# Mutating a minibinder against an ArsR-family regulator

A tyrosine on one of the target's strands stands out in a site that also holds valine, isoleucine, serines and several arginines. The target is an ArsR-family DNA-binding transcriptional regulator from Actinomycetota, and the binder is a helical protein of 87 residues.

Target sequence: MGHRITGDGAAPLDAATAERVATTLQALATPSRLLILSQLRGQAMAVGDLAAAVAMEPSAVSHQLRLLRNLGLVTGVREGRSIVYSLYDNHVAQLLDEAVYHSEHLRMGLADRPAATELSAT

Starting binder sequence: SPNDPELVAEYKAEIRELRAETLELIAQFRELAKTRPEFKKVLKEAFNAAEMLDFMYDDTNAEDKKDAIEGAKIAIAIYREILAKAQ

Here is the predicted structure of the unmutated complex.
Amino acid sequence: MGHRITGDGAAPLDAATAERVATTLQALATPSRLLILSQLRGQAMAVGDLAAAVAMEPSAVSHQLRLLRNLGLVTGVREGRSIVYSLYDNHVAQLLDEAVYHSEHLRMGLADRPAATELSAT
Amino acid sequence: SPNDPELVAEYKAEIRELRAETLELIAQFRELAKTRPEFKKVLKEAFNAAEMLDFMYDDTNAEDKKDAIEGAKIAIAIYREILAKAQ
């Protein structure tokens, strides 16, 4: 039964789960991959339109899509003569949204953050 | 049977050949599109066709691979006709 996610606040991740999660997060640690994922967050796209949207060469986008698909971050569906890519599921979308939200939260200059009193009042 | 390993291997080899042929056509369309913008659309379509072949090479069944092979042969024939008329 070794795939339990530790969610009780006290129990740490086991090593195998930590390694799998780290691999997923490493895929997100590249700006070009984040740009591709952000486009797919907005709509499903074929490689040609996606390459134009992120201002990258189509062959480079194709390479990134293959890596992202192998990591379970995107999926492709045949539509006519094209493969149309999308985020793998809502969990990937939520992961991307939270990463962006946290980054934006830090950027907004939370110097002198209110003490724990404000957080506990909500 | 539809998932015979030898049949799958034959289809994968054919997909690789069709992909190589599509990439050569892409190179020709890329050159044309540098000075003739009417070729930008077919260039984008050819990239999508190469992506289809890459996608179908991986974990898809033999029926999907065969269908992609048939579609690629039709697309390549169309691309060659477009190039011939562009001379």
């Amino acid at each position: 039964m070794g795939h339990r996610i530790t969610g009780d606040g006290a129990a740490p991740l086991d090593a195998a789960t930590a390694e799998r999660v780290a691999t997923t997060l490493q895929a997100l640690a590249t700006p070009s991959r984040l740009l591709i994922l952000s486009q797919l967050r907005g709509q499903a796209m074929a490689v040609g339109d996606l390459a134009a949207a992120v201002a990258m060469e189509p062959s480079a986008v194709s390479h990134q899509l293959r890596l992202l698909r192998n990591l379970g971050l995107v999926t492709g569906v045949r539509e006519g003569r094209s493969i149309v890519y999308s985020l793998y599921d809502n969990h990937v979308a939520q992961l991307l949204d939270e990463a962006v939200y946290h980054s934006e939260h830090l950027r907004m200059g939370l110097a002198d953050r209110p003490a724990a009193t404000e957080l506990s009042a909500t | 049977s539809p998932n015979d390993p030898e049949l799958v291997a034959e289809y994968k080899a054919e997909i690789r050949e069709l992909r190589a042929e599509t990439l050569e056509l892409i190179a020709q369309f890329r050159e044309l599109a540098k000075t003739r913008p009417e070729f930008k659309k077919v260039l984008k379509e050819a990239f999508n066709a190469a992506e289809m072949l890459d996608f179908m090479y991986d974990d898809t069944n033999a029926e999907d691979k065969k269908d992609a092979i048939e579609g690629a042969k039709i697309a390549i024939a169309i691309y060659r006709e477009i190039l011939a008329k562009a001379q």

All structures and binding effects here are computed rather than measured, so they may be mistaken. Each design is made from the running best, initially the starting binder, and compared with it. Mutations carry forward only where stated.

## E51->S

What happens when the binder's E51, on helix 2, shrinks to serine? Predicted binding is reduced. The glutamate rests against the target's V47 and Y85 and hydrogen-bonds to S62 and Y85. Serine keeps the V47 contact and the bond to Y85 but no longer bonds to S62 or packs against Y85, which may explain the loss.

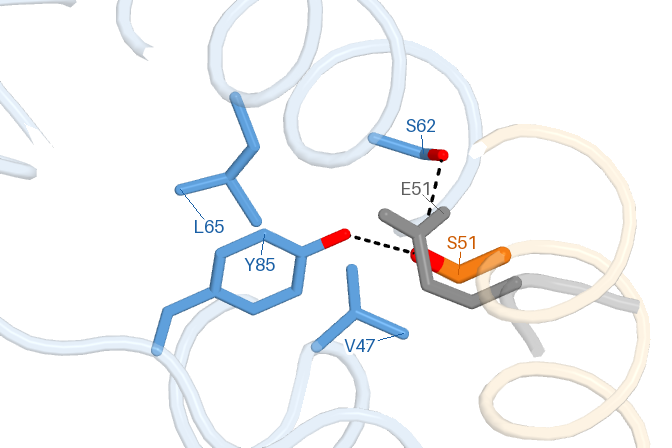
E51->S, with the old side chain in gray, the new one in orange and the target's V47, S62, L65 and Y85 in blue. Dashes in these pictures mark polar contacts in a single prediction; the discussion ignores those that don't recur across predictions.

## E51->K

How does lysine fare at the same position? It is predicted to be strongly deleterious. No reliable bound arrangement emerges. Lysine cannot accept hydrogen bonds from the target's S62 and Y85 as glutamate can, and its positive charge probably suits this arginine-rich site poorly.

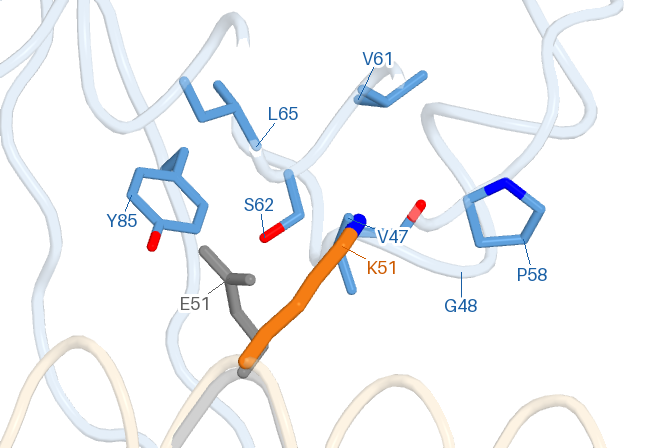
E51->K, overlaid on the earlier pose, near the target's V47, S62 and Y85.

## E51->Y

What does tyrosine do in place of the binder's E51? It brings a large predicted loss, and the complex cannot be modelled with confidence. Although tyrosine can form hydrogen bonds, its ring may be too bulky for the space among the target's V47, S62 and Y85.

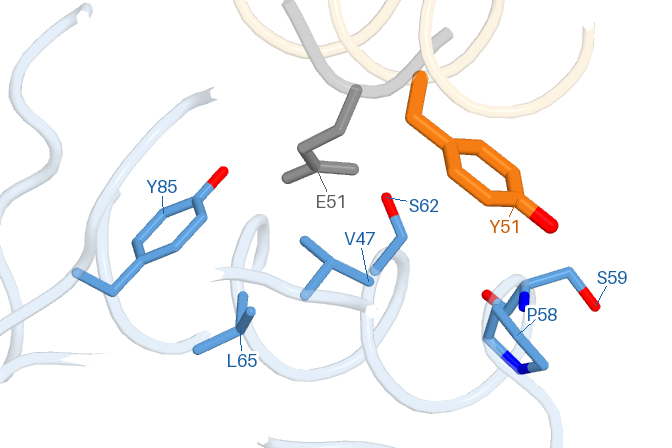
E51->Y beside the target's V47, S62, L65 and Y85.

## E51->W + F55->S

What if the binder takes tryptophan at 51 and serine at 55, a helical turn away? This design is expected to be a much weaker binder, and its placement is uncertain. It gives up the carboxylate that bonds to the target's S62 and Y85, along with the ring that lies against R69, G76 and I83. Either mutation could be responsible.

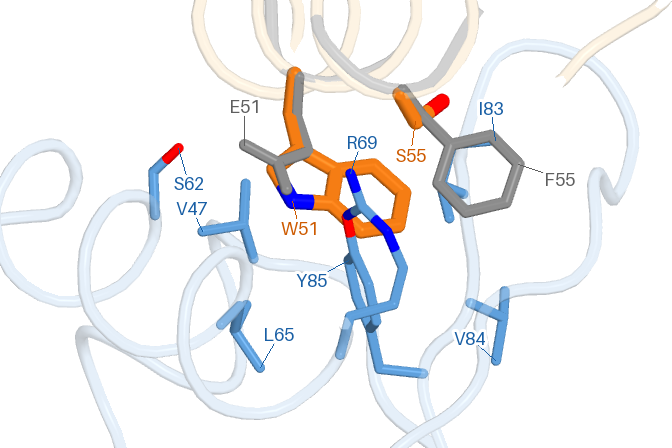
E51->W + F55->S, overlaid on the earlier pose, with the target's V47, S62, R69, I83 and Y85.

## K44->R + F55->Q

How do arginine at 44 and glutamine at 55 work together on helix 2? Predicted binding is sharply reduced, with no dependable model of the complex. In the running best, K44 touches the target's G48 and forms a salt bridge with D49. Arginine preserves that charge, so losing the F55 ring seems the likelier cause, though neither mutation is tested alone.

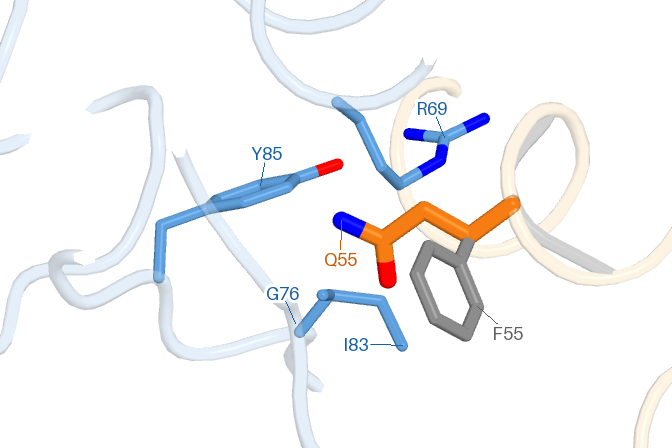
F55->Q, overlaid on the earlier pose, with the target's R69, G76, I83 and Y85.

## D54->L

What follows when leucine replaces D54 on the binder's helix 2? The design underperforms in silico. A salt bridge with the target's R66 gives way to simple packing against that arginine. The binder's F47 gains a contact with the target's S59, but the new packing apparently does not make up for the lost charge pair in this setting.

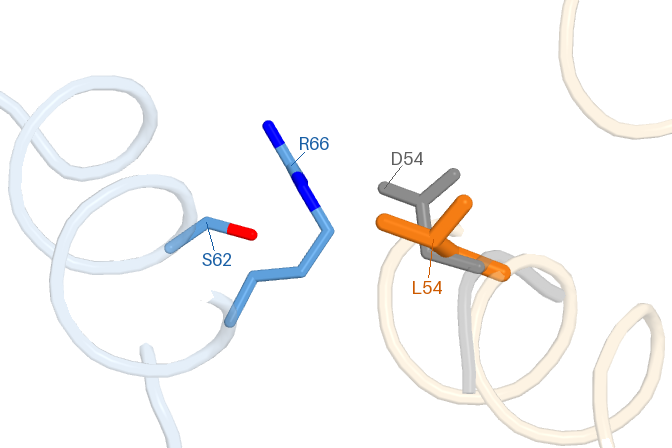
D54->L beside the target's S62 and R66.

## D54->E

What about glutamate at binder position 54? Predicted binding is essentially unchanged. The longer acid still forms the salt bridge with the target's R66, whose flexible side chain can presumably accommodate either length.

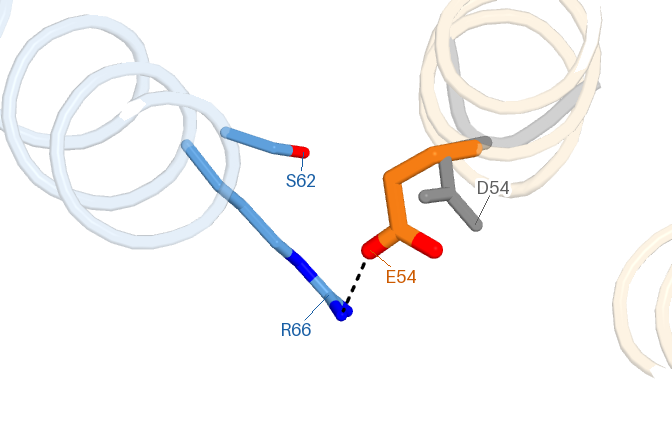
D54->E beside the target's S62 and R66.

## F47->Y

What is the effect of turning F47 on the binder's helix 2 into tyrosine? It is predicted to be beneficial, and Y47 enters the running best. Either ring rests on the target's P58, a common pairing of an aromatic residue with proline. The hydroxyl shows no new interaction, so the contacts do not explain the gain.

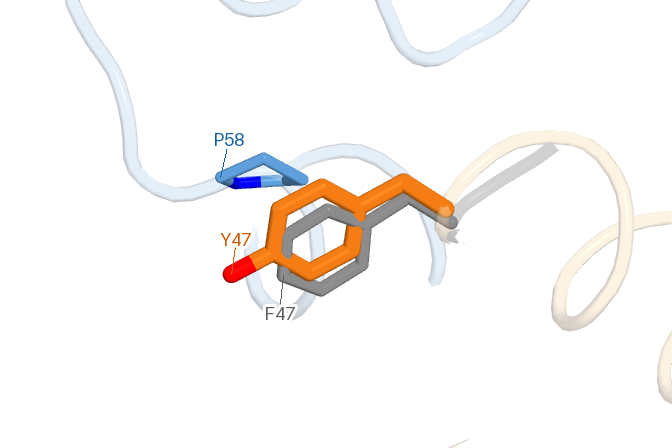
F47->Y beside the target's P58.

## E51->D

How does the binder respond when E51 becomes aspartate? Predicted binding is improved, and D51 is carried forward with Y47. The shorter acid keeps the hydrogen bonds to the target's S62 and Y85 and still sits against V47 and Y85, though it no longer packs against S62. Nearby, the binder's N48 now touches and hydrogen-bonds to the target's S82. The same charge on a shorter side chain may let helix 2 settle more snugly.

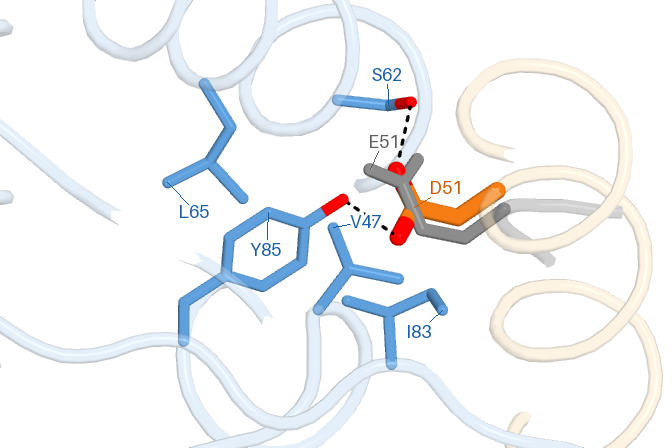
E51->D among the target's V47, S62, L65, I83 and Y85.

## D51->A + D58->K

What comes of alanine at 51 together with lysine at 58, in the loop after helix 2? The result is a large predicted loss, with no trustworthy pose. Alanine cannot hydrogen-bond to the target's S62 and Y85, while lysine puts a positive charge where D58 pairs with the target's R66. Their separate effects cannot be told apart.

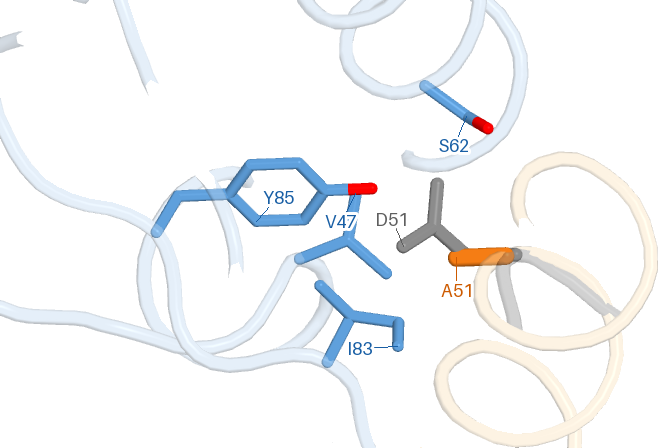
D51->A, overlaid on the earlier pose, with the target's V47, S62, I83 and Y85.

## F55->V

How does valine compare with the binder's F55? The valine design is expected to be a weaker binder. It still touches the target's R69 and I83 but misses G76, and the binder's N48 loses its hydrogen bond to S82. New packing appears between the binder's K44 and the target's D49, and between the binder's A75 and the target's R81. Even so, this patch seems to favor the reach of a broad ring.

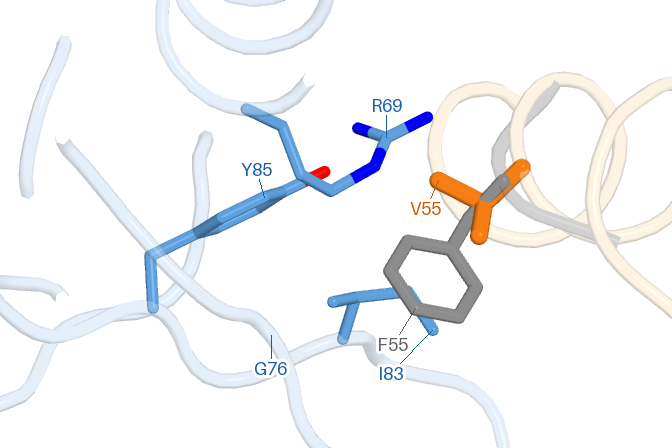
F55->V beside the target's R69, G76, I83 and Y85.

## D51->K

What does lysine do at 51 now that the binder carries Y47? Predicted binding is greatly reduced, and the binder can no longer be placed reliably. As with E51->K, the likely trouble is that a long, positive side chain replaces the acid that bonds to the target's S62 and Y85.

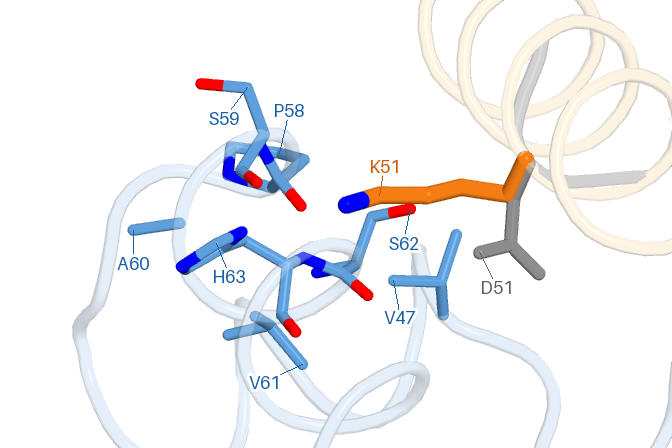
D51->K, overlaid on the earlier pose, near the target's V47, P58, S59 and S62.

## D54->L

How does leucine at 54 fare in a binder with Y47 and D51? It outperforms the running best in silico and is carried forward. Here D54 only grazes the target's S62 and R69, whereas leucine settles against S62 and R66.

Earlier, the same mutation cost a salt bridge. In this background the target's R66 pairs with the binder's D58 instead, so leucine probably adds packing at little cost. A mutation's effect can depend on the residues around it.

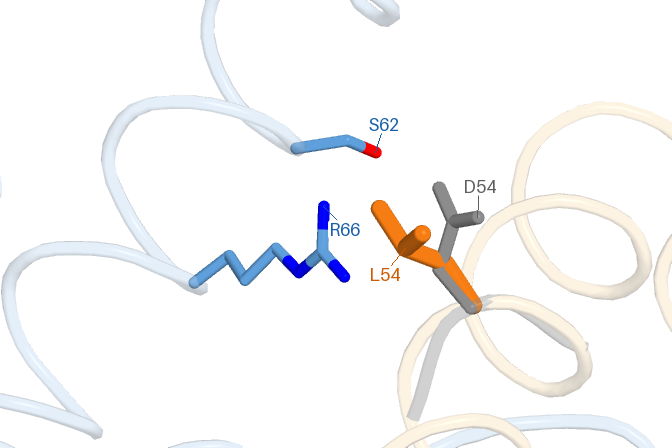
D54->L with the target's S62 and R66.

## Y47->K + D59->Y

What happens with lysine at 47 on helix 2 and tyrosine at 59 in the loop? The pair is predicted to be highly deleterious and leaves the bound arrangement unresolved. It removes the ring that covers the target's P58 and an acid that lightly brushes R69. Either change, or both, may account for the loss.

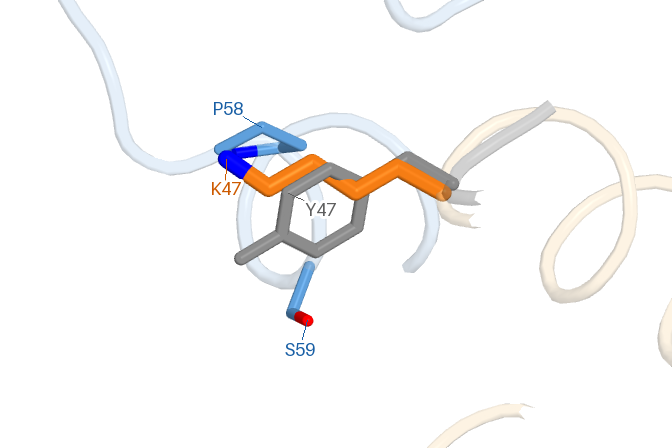
Y47->K, overlaid on the earlier pose, near the target's P58 and S59.

## Y47->F

What if the binder's Y47 returns to phenylalanine? The mutation is predicted to be about neutral, so Y47 stays. The ring still lies on the target's P58, suggesting that the hydroxyl matters little in this background, despite the earlier predicted gain.

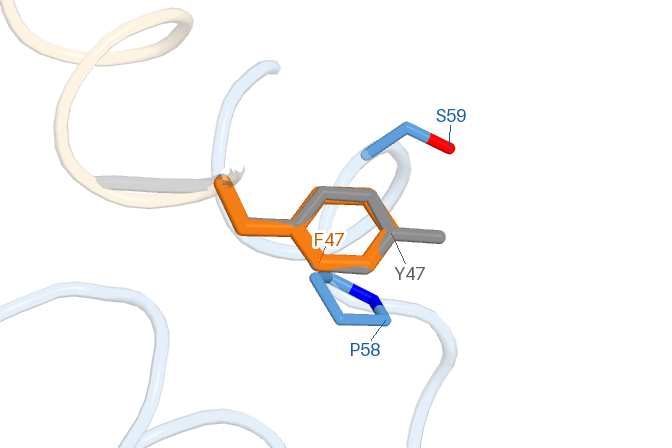
Y47->F beside the target's P58 and S59.

## D59->E

What does lengthening the binder's loop residue D59 to glutamate do? It produces a large predicted loss, and no convincing complex is found. D59 makes only glancing contact with the target's R69, so the contacts do not explain this. Aspartate may help shape the loop, but that is conjecture.

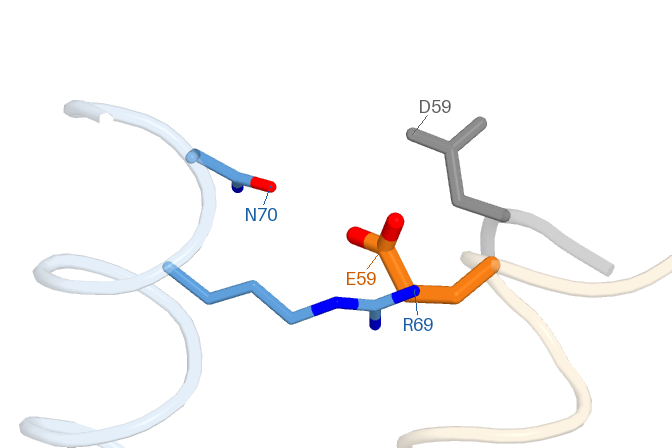
D59->E, overlaid on the earlier pose, near the target's R69 and N70.

## I74->E + I78->E

How do glutamates fare in place of I74 and I78 on the binder's helix 3? They give a predicted gain, and both join the running best. The isoleucines hardly reach R81 in a target loop, whereas each glutamate forms a salt bridge with it. This charge pairing plausibly outweighs the lost contact between the binder's M56 and the target's R78, although neither mutation can be credited alone.

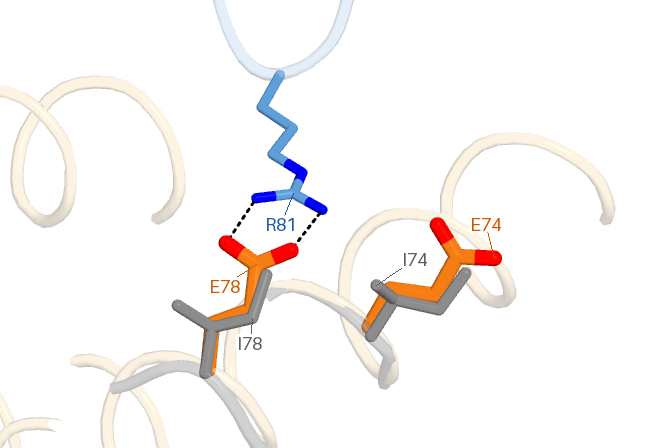
I74->E + I78->E beside the target's R81.

## Y47->H

What is the effect of histidine at binder position 47? Predicted binding is about the same, and the running best keeps Y47. The smaller ring still meets the target's P58. The salt bridge from R30 on the binder's helix 1 to the target's E57 disappears at no evident cost.

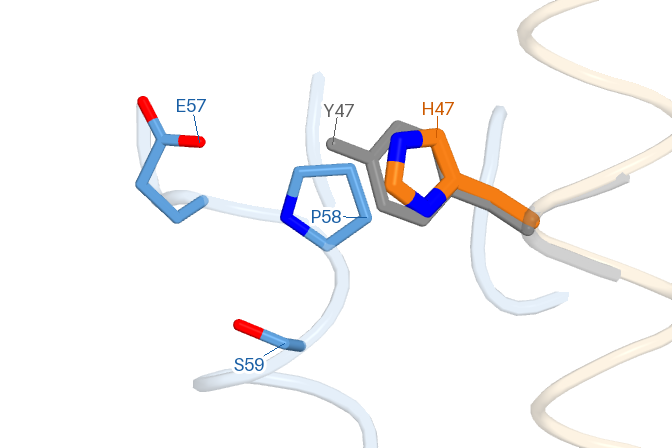
Y47->H near the target's E57, P58 and S59.

## M52->W

What happens when tryptophan replaces M52 on the binder's helix 2? It is predicted to be roughly neutral, so M52 remains. Both side chains lie against the target's R78, R81, S82 and I83. The binder's F55 loses its backbone hydrogen bond to R69 and its contact with Y85, which might offset any benefit from the larger ring.

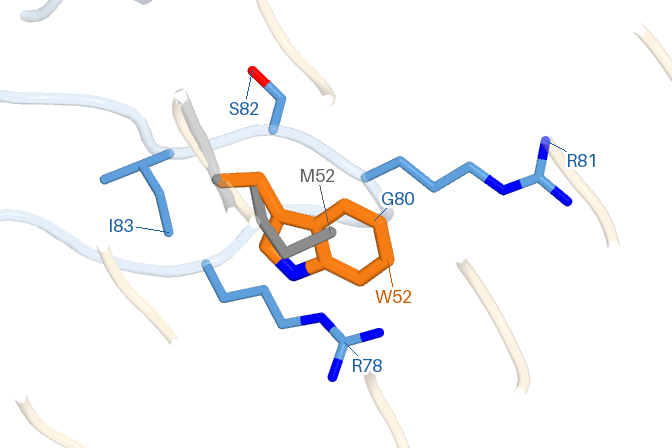
M52->W among the target's R78, G80, R81, S82 and I83.

## The overall best design

The best design carries F47->Y + E51->D + D54->L + I74->E + I78->E. It is expected to be a much stronger binder than the start, and its interface is modelled with confidence.

Final binder sequence: SPNDPELVAEYKAEIRELRAETLELIAQFRELAKTRPEFKKVLKEAYNAADMLLFMYDDTNAEDKKDAIEGAKEAIAEYREILAKAQ

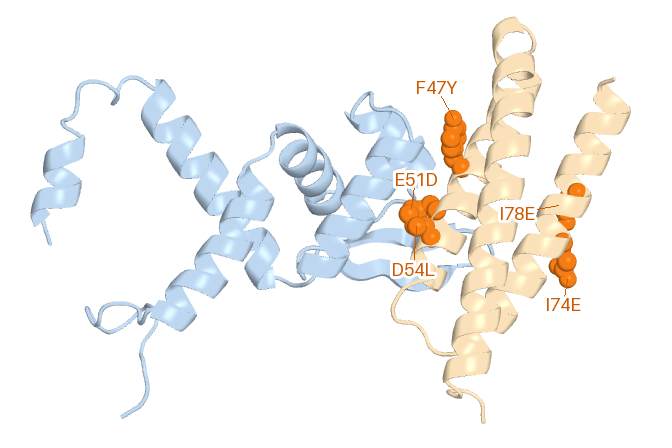
The whole final complex, with the target in pale blue, the binder in pale orange and the side chains that differ from the start as orange spheres.

## What this target wants from a binder

The predictions favor an interface built on helix 2, with an acid at 51, preferably aspartate, bonding to the target's S62 and Y85. They also favor phenylalanine at 55 against the target's R69, G76, I83 and Y85, and a ring at 47 over P58, where tyrosine, phenylalanine and histidine perform similarly in the later designs. Position 52 accepts methionine or tryptophan. At 54, an acid is preferred while it pairs with the target's R66, and leucine once that pairing is gone.

Around this core, the predictions favor acids facing the target's arginines: D58 toward R66 and R69, and E74 with E78 toward R81. They argue against serine, lysine or a bulky aromatic at binder position 51, against giving up the ring at 55, and against even the conservative change from aspartate to glutamate at 59.